# Editing a nanobody against barstar

A tryptophan in a surface loop is the most distinctive residue of this site on barstar (barnase inhibitor) from Nocardioides. The binder is a 117-residue nanobody, numbered sequentially along its chain. All structures and outcomes come from computer modelling, not from laboratory measurement.

Target: MSGLEALLDGLLAPGVHRLHPSYDVGGLRPVVEHAGWRWAHLDGWTRETKGEVLHGLGEVLGFPEHYGRNLDALADCLDDICDATVLVWEGWGAFAVTDEPTFAVVVEILRRRTGRKGAAAFSVLLTGAGLDLALPELD

Starting design: QVQLVESGGGLVQAGDSLRLSCAASGRTLSTYAEGWFRQAPGKERERVASIRISDGRTDYADSVKGRFTISRDNAKRTLYLQMNTLKPEDTAVYYCAALFRGEGWYWGQGTQVTVSS

Here is the predicted structure of the unmutated complex.
């Protein structure tokens, strides 16, 4: 059983993980959806600013039109997610390298949502070139 | 302060190969990664391939895996993209880019690649 399969089956707790490079991101959507999770994919390669990342997150996670595209609004909208969701953030290094302090805050907001008890499951997979983070790796 | 100049673009037939070059001049420190991006008419700019400078780790768009190879000649400060088995959907302006810590991407002017069927 792969780490992704264990996560999707509820055998691993939701969280923010680095995705092992052996995974073919192009093939993940059917696996995630077959397991009953909503697929959200953020293409981060050209998203290097706070505004671009917050806008992209709102689009791929389906946040409402009144989403203010700020950090407080992100946290609020994440709390409203009501179905099991996997967010794959591809190319996260562009933002992380360009604005590391804000990246750390965004990751902490995401991490807090992944740990929320009684809420729909929410997990984040970071993939593509980026910083060497002390985050667990899903293999 | 940093300049990126692409070359090697042109008109080719489907199935052909083409090698793009990107010469970098000026500032060298702080470069975190280099890459090739492309933009087709009416589409957003997309990553084709990237290389992390510290360890040489490469990443490719799914659409080009197995056909394109990114490489770097450190001594010449030149980034390459070897494009094999070209398809009409590879038609785009190709941009060389360098990612600087704290500053974001710096872009070249682009070179046109056109693949006819």
């Amino acid at each position: 059983m792969s780490g992704l399969e264990a996560l999707l089956d509820g055998l691993l707790a939701p969280g923010v993980h680095r995705l092992h490079p052996s995974y073919d991101v192009g093939g993940l959507r059917p696996v995630v959806e077959h397991a009953g999770w909503r697929w959200a994919h953020l293409d981060g390669w050209t998203r290097e600013t706070k505004g671009e990342v917050l806008h992209g997150l709102g689009e791929v996670l389906g946040f409402p039109e009144h989403y203010g595209r700020n950090l407080d609004a992100l946290a609020d909208c994440l709390d409203d997610i009501c179905d099991a969701t996997v967010l794959v953030w591809e190319g996260w290094g562009a933002f992380a390298v360009t604005d590391e302090p804000t990246f750390a805050v965004v990751v902490e907001i995401l991490r807090r949502r992944t740990g929320r008890k009684g809420a729909a499951a929410f997990s984040v997979l970071l993939t593509g070139a980026g910083l060497d983070l002390a985050l667990p790796e899903l293999d | 302060q940093v300049q990126l100049v692409e070359s090697g673009g042109g008109l080719v037939q489907a199935g052909d190969s083409l090698r793009l070059s990107c010469a970098a001049s000026g500032r060298t420190l702080s470069t975190y990664a280099e890459g090739w991006f492309r933009q087709a008419p009416g589409k957003e700019r997309e990553r084709v391939a990237s290389i992390r400078i510290s360890d040489g780790r490469t990443d490719y768009a799914d659409s080009v895996k197995g056909r394109f190879t990114i490489s770097r000649d450190n001594a010449k400060r030149t980034l390459y993209l070897q494009m094999n088995t070209l398809k009409p959907e590879d038609t785009a302006v190709y941009y060389c880019a360098a990612l600087f810590r704290g500053e974001g991407w710096y872009w070249g002017q682009g070179t046109q690649v056109t693949v006819s069927s």

Initially, binder F37, R47, S50 and D59 surround that tryptophan, target W45. Binder Y32, L99 and R101 gather around V97 on a target helix, and CDR2 lies along the target's G128–D132 stretch. Every edit below is to the binder.

## R52K and D59Y

The R52K/D59Y variant is classed as strongly affinity-reducing in the prediction. In CDR2, R52 forms a salt bridge with target D132 and hydrogen-bonds to the G130 backbone, while D59 bonds to the A129 backbone. The variant has no reliable binding mode, and either edit could be responsible.

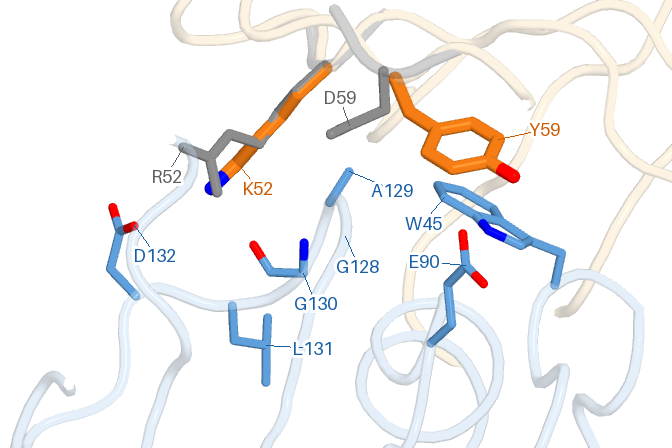
R52K and D59Y overlaid on the earlier pose near target W45, A129, G130 and D132, with old side chains gray, new ones orange and target residues blue. Here and below, any dashes link polar atoms that lie close in one sampled model; the text follows the consensus of the predictions, so the two can differ.

## Y32L and R101V

Following Y32L and R101V, the modelled complex is much less stable. Y32 in CDR1 covers target V97, G130 and L131, and R101 in CDR3 pairs with target E100. The shorter, nonpolar replacements cannot make the original polar contacts, which may be why no convincing pose emerges.

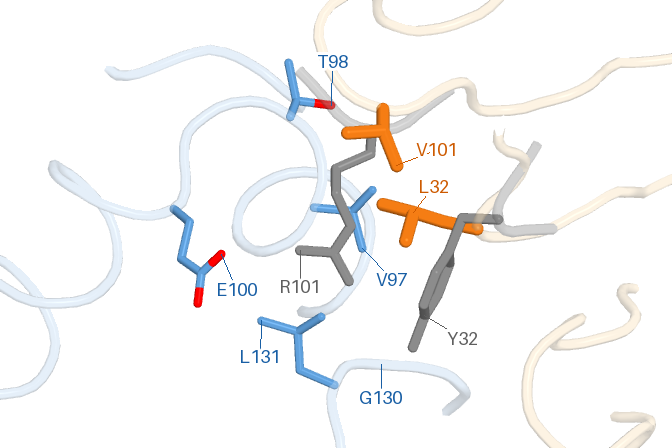
Y32L and R101V overlaid on the earlier pose near target V97, E100, G130 and L131.

## L99S and G104Q

Relative to the starting design, L99S with G104Q is predicted to bind far worse. In CDR3, serine removes a hydrophobic partner of target V97, while glutamine adds bulk where glycine only brushes target E48 and T98. The binder's placement becomes uncertain.

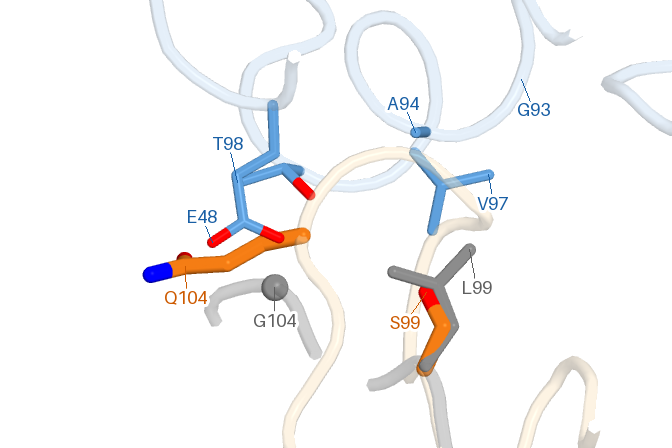
L99S and G104Q overlaid on the earlier pose near target E48, V97 and T98.

## D59L and G104S

Computed binding strength for the D59L/G104S variant is far below that of the starting design, and no dependable pose appears. Leucine cannot replace aspartate's hydrogen bond to target A129, and even serine may restrict a loop conformation that glycine allows.

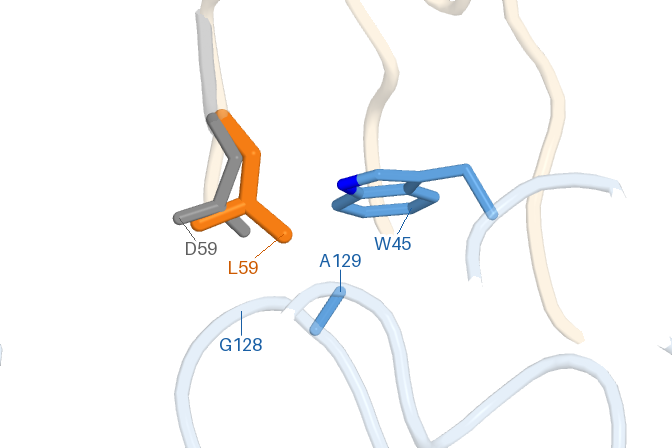
D59L overlaid on the earlier pose near target W45, G128 and A129.

## L99V and G104Q

If tested, L99V with G104Q is expected to fall far behind the starting design. Valine keeps hydrophobic character beside target V97, yet the pose is again unresolved. Both this variant and the L99S variant carry G104Q, so neither isolates position 99.

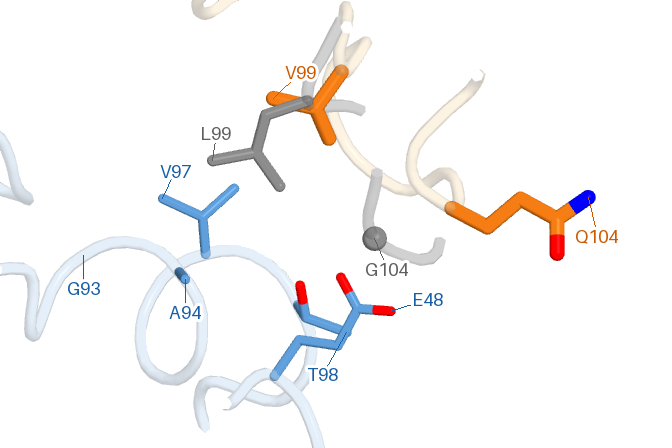
L99V and G104Q overlaid on the earlier pose near target E48, A94 and V97.

## S50T and R52A

Introducing S50T and R52A into CDR2 increases predicted affinity. Threonine keeps the contact with target W45 and adds a methyl group. Alanine gives up the bonds to target G130 and D132 and only grazes A129, so those bonds appear dispensable.

Elsewhere, binder R57 gains a hydrogen bond to target T127 and binder W105 packs against E48, although binder D59 loses its bond to A129. Both edits are carried forward.

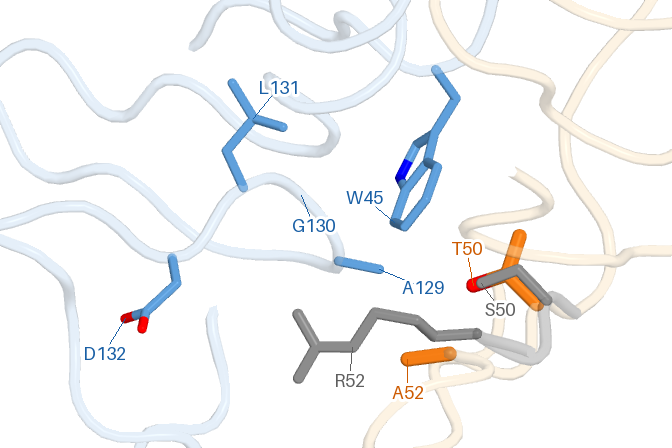
S50T and R52A with target W45, A129, G130 and D132.

## A52M and D59E

The A52M/D59E variant is predicted to be affinity-reducing against the best design so far. Methionine packs against target A129, and glutamate bonds to that residue's backbone but leaves W45. Binder R57, R101 and W105 lose polar contacts with target T127, E100 and E48, respectively, suggesting that the longer side chains shift the interface.

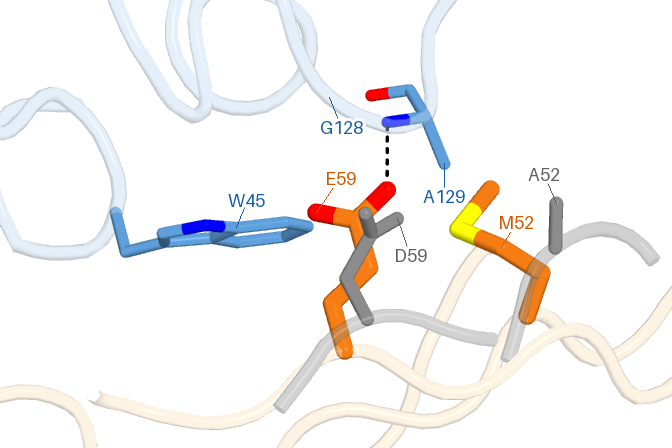
A52M and D59E with target W45, G128 and A129.

## Y32F and R101Y

Following Y32F and R101Y, the modelled complex is more stable. F32 keeps target V97 and exchanges L131 for A129 and G130. Y101 trades the salt bridge with target E100 for packing on V97, so two rings now flank this nonpolar residue, a plausible source of the gain.

Binder R57 gains contact with target A129 but loses its T127 bond, and binder L99 leaves A94. Both edits are kept.

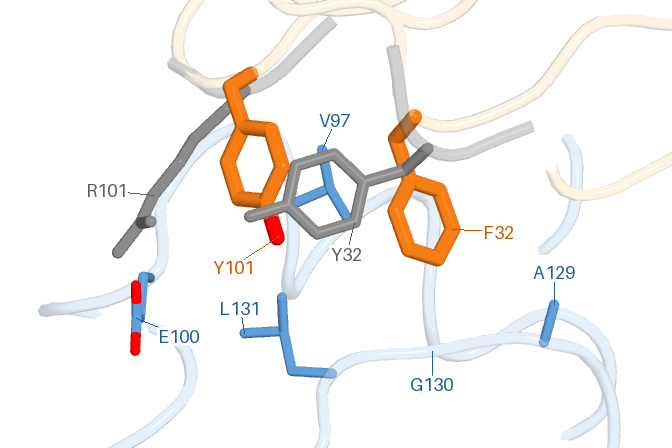
Y32F and R101Y with target V97, E100, A129, G130 and L131.

## T50W and G104Y

Relative to the best design so far, T50W with G104Y is expected to bind far worse. Large rings replace small residues facing target W45 and E48/T98. Crowding at either place could explain why the binder finds no clear pose.

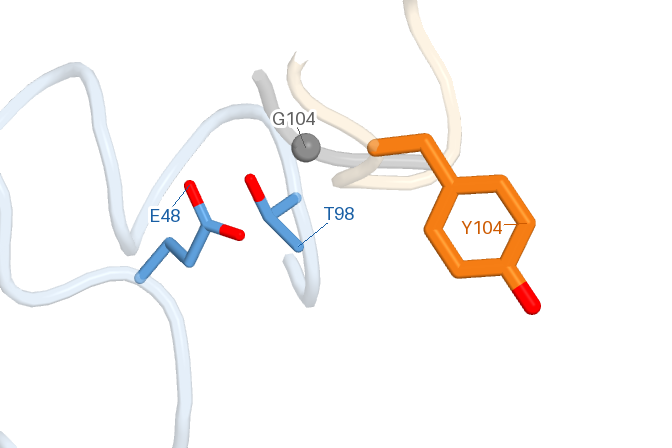
G104Y overlaid on the earlier pose near target E48 and T98.

## Y101R and G104F

Predicted binding strength for the Y101R/G104F variant is much lower than for the best design so far. F104 packs against target E48, T49 and T98, but R101 only skims V97 and L131, and binder R57 loses A129. The new contacts evidently do not compensate.

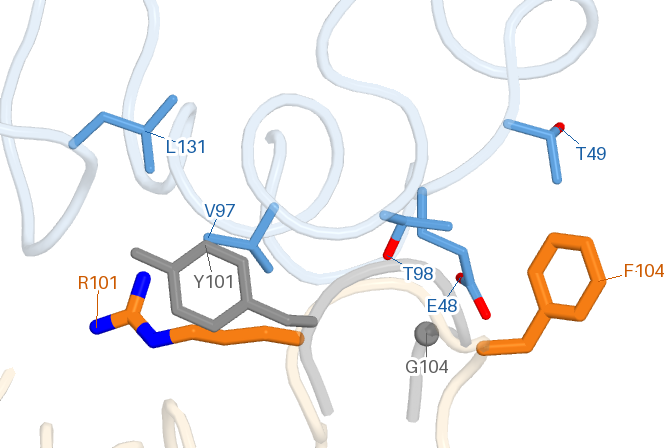
Y101R and G104F with target E48, T49, V97, T98 and L131.

## R57Y and E103Q

If tested, R57Y with E103Q is expected to trail the best design so far. In CDR2, arginine spans target P21, G128 and A129, whereas the more rigid tyrosine reaches only P21. Position 103 in CDR3 still just brushes target T98. Binder D59 also comes close to target E90, a potentially repulsive pairing.

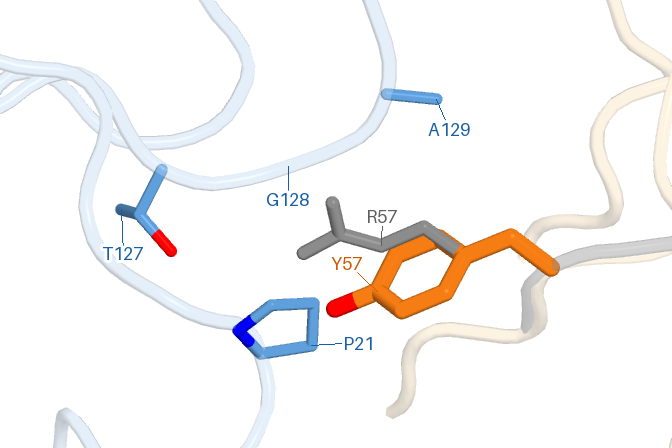
R57Y with target P21, G128 and A129.

## F100Y and Y101I

Introducing F100Y and Y101I into CDR3 lowers predicted affinity. Position 100 loses its faint contact with target V97, and I101 hardly reaches that residue. Binder R57 also loses A129. Hydrophobicity at 101 may be insufficient without a ring's reach.

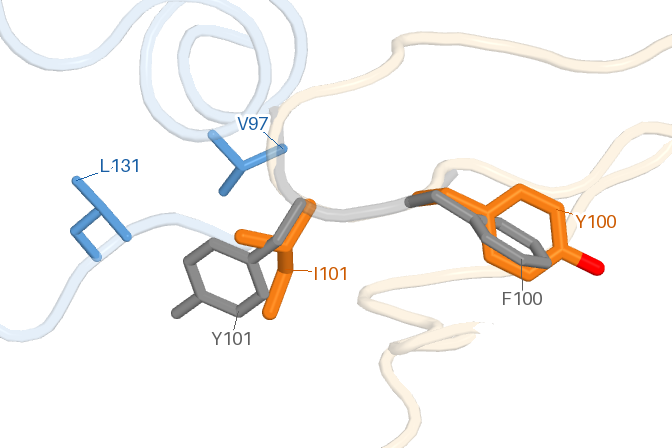
F100Y and Y101I with target V97 and L131.

## R57Q and G102H

The R57Q/G102H variant is classed as affinity-reducing in the model. Glutamine retains target A129 but loses P21 and G128. H102 preserves the backbone-to-backbone hydrogen bond with target V97, so the shorter reach at 57 is the more visible explanation, though it is not isolated.

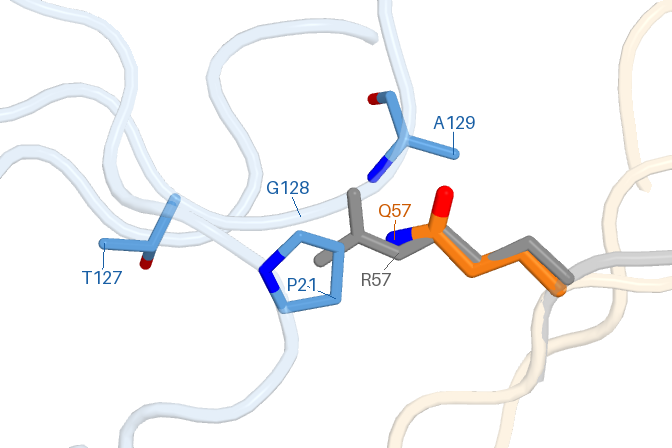
R57Q with target P21, G128 and A129.

## L29D and A33M

Following L29D and A33M in CDR1, the complex is computed to be more stable. Position 29 has no persistent target contact before or after. Methionine, unlike alanine, reaches target W45, and its flexible nonpolar chain plausibly suits the indole ring. Binder L99 also regains target A94. Both edits are carried forward.

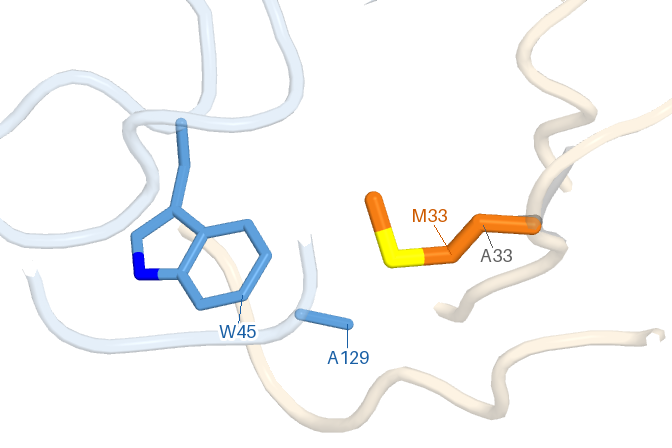
A33M with target W45 and A129.

## T50F and Y101F

Relative to the best design so far, T50F with Y101F is predicted to bind worse. The two phenylalanines still pack against target W45 and V97, respectively. However, binder R57 loses G128 and A129, and binder K65 loses its salt bridge with target D24. Bulk at 50 may displace that side of the binder, though the missing hydroxyl at 101 could also matter.

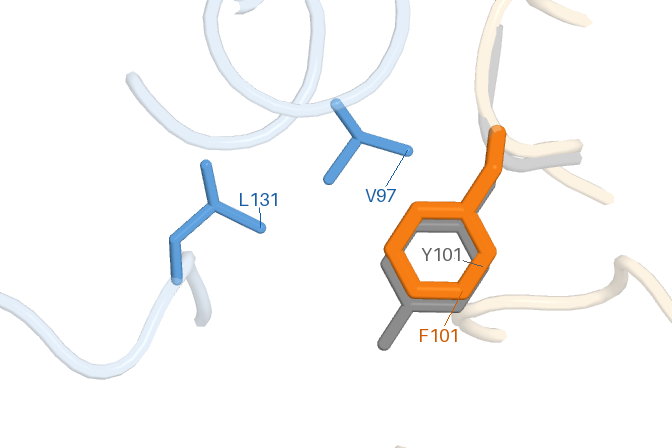
Y101F with target V97 and L131.

## R57T and L99W

Computed binding strength for the R57T/L99W variant is far lower than for the best design so far, and the binder adopts a different pose. T57 meets target H34 instead of P21, G128 and A129. W99 leaves target A94 and V97 for L4, Y23, L28 and V31, perhaps because tryptophan is too large for the original site.

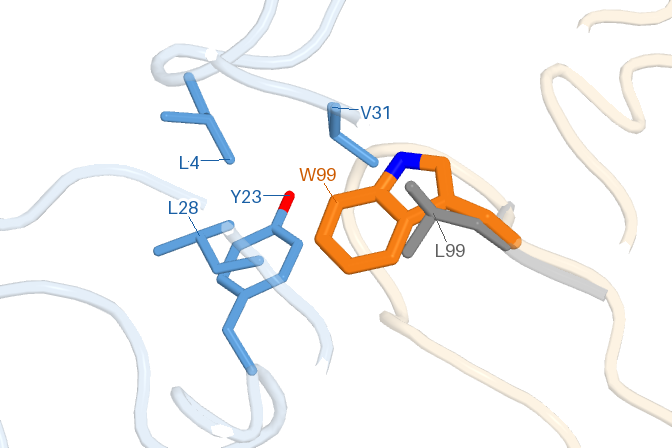
L99W with target L4, Y23, L28 and V31, with the old binder laid onto the new pose.

## What the predictions favor

The best design overall carries L29D, Y32F, A33M, S50T, R52A and R101Y. It is predicted to bind far better than the starting design, with a confidently modelled interface.

Final design: QVQLVESGGGLVQAGDSLRLSCAASGRTDSTFMEGWFRQAPGKERERVATIAISDGRTDYADSVKGRFTISRDNAKRTLYLQMNTLKPEDTAVYYCAALFYGEGWYWGQGTQVTVSS

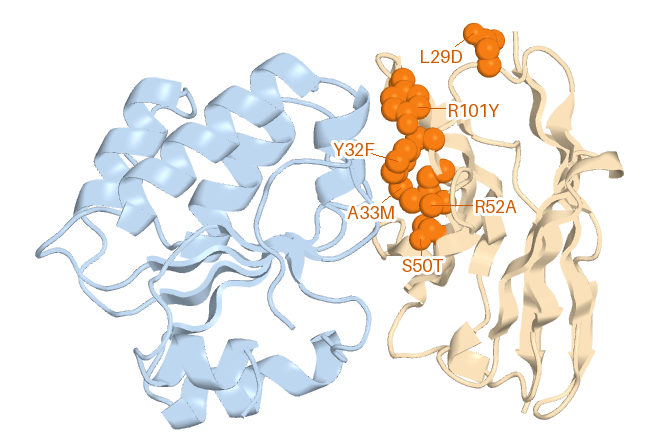
The final complex, with the target pale blue, the binder pale orange and side chains that differ from the start as orange spheres.

The predictions favor close packing around two target residues. W45 is enclosed by binder M33, F37, R47, T50 and D59, with a flexible nonpolar chain at 33 and a compact one at 50. V97 is covered by aromatic rings at binder positions 32 and 101 and by leucine at 99. Along the target's G128–A129 loop, the preferred binder residues are a long arginine at 57, a small residue at 52 and an aspartate at 59 that bonds to the backbone.

Salt bridges from binder R47 to target E90 and binder K65 to target D24 support this core, as do hydrogen bonds from binder G102 and W105 to target V97, W45 and E48. The bridges to target D132 and E100 appear expendable.

The predictions argue against large rings at binder position 50, nonaromatic residues at 101 once tyrosine is in place, and replacing R57, D59, L99 or G104. Because every variant pairs two edits, these single-position preferences remain inferences.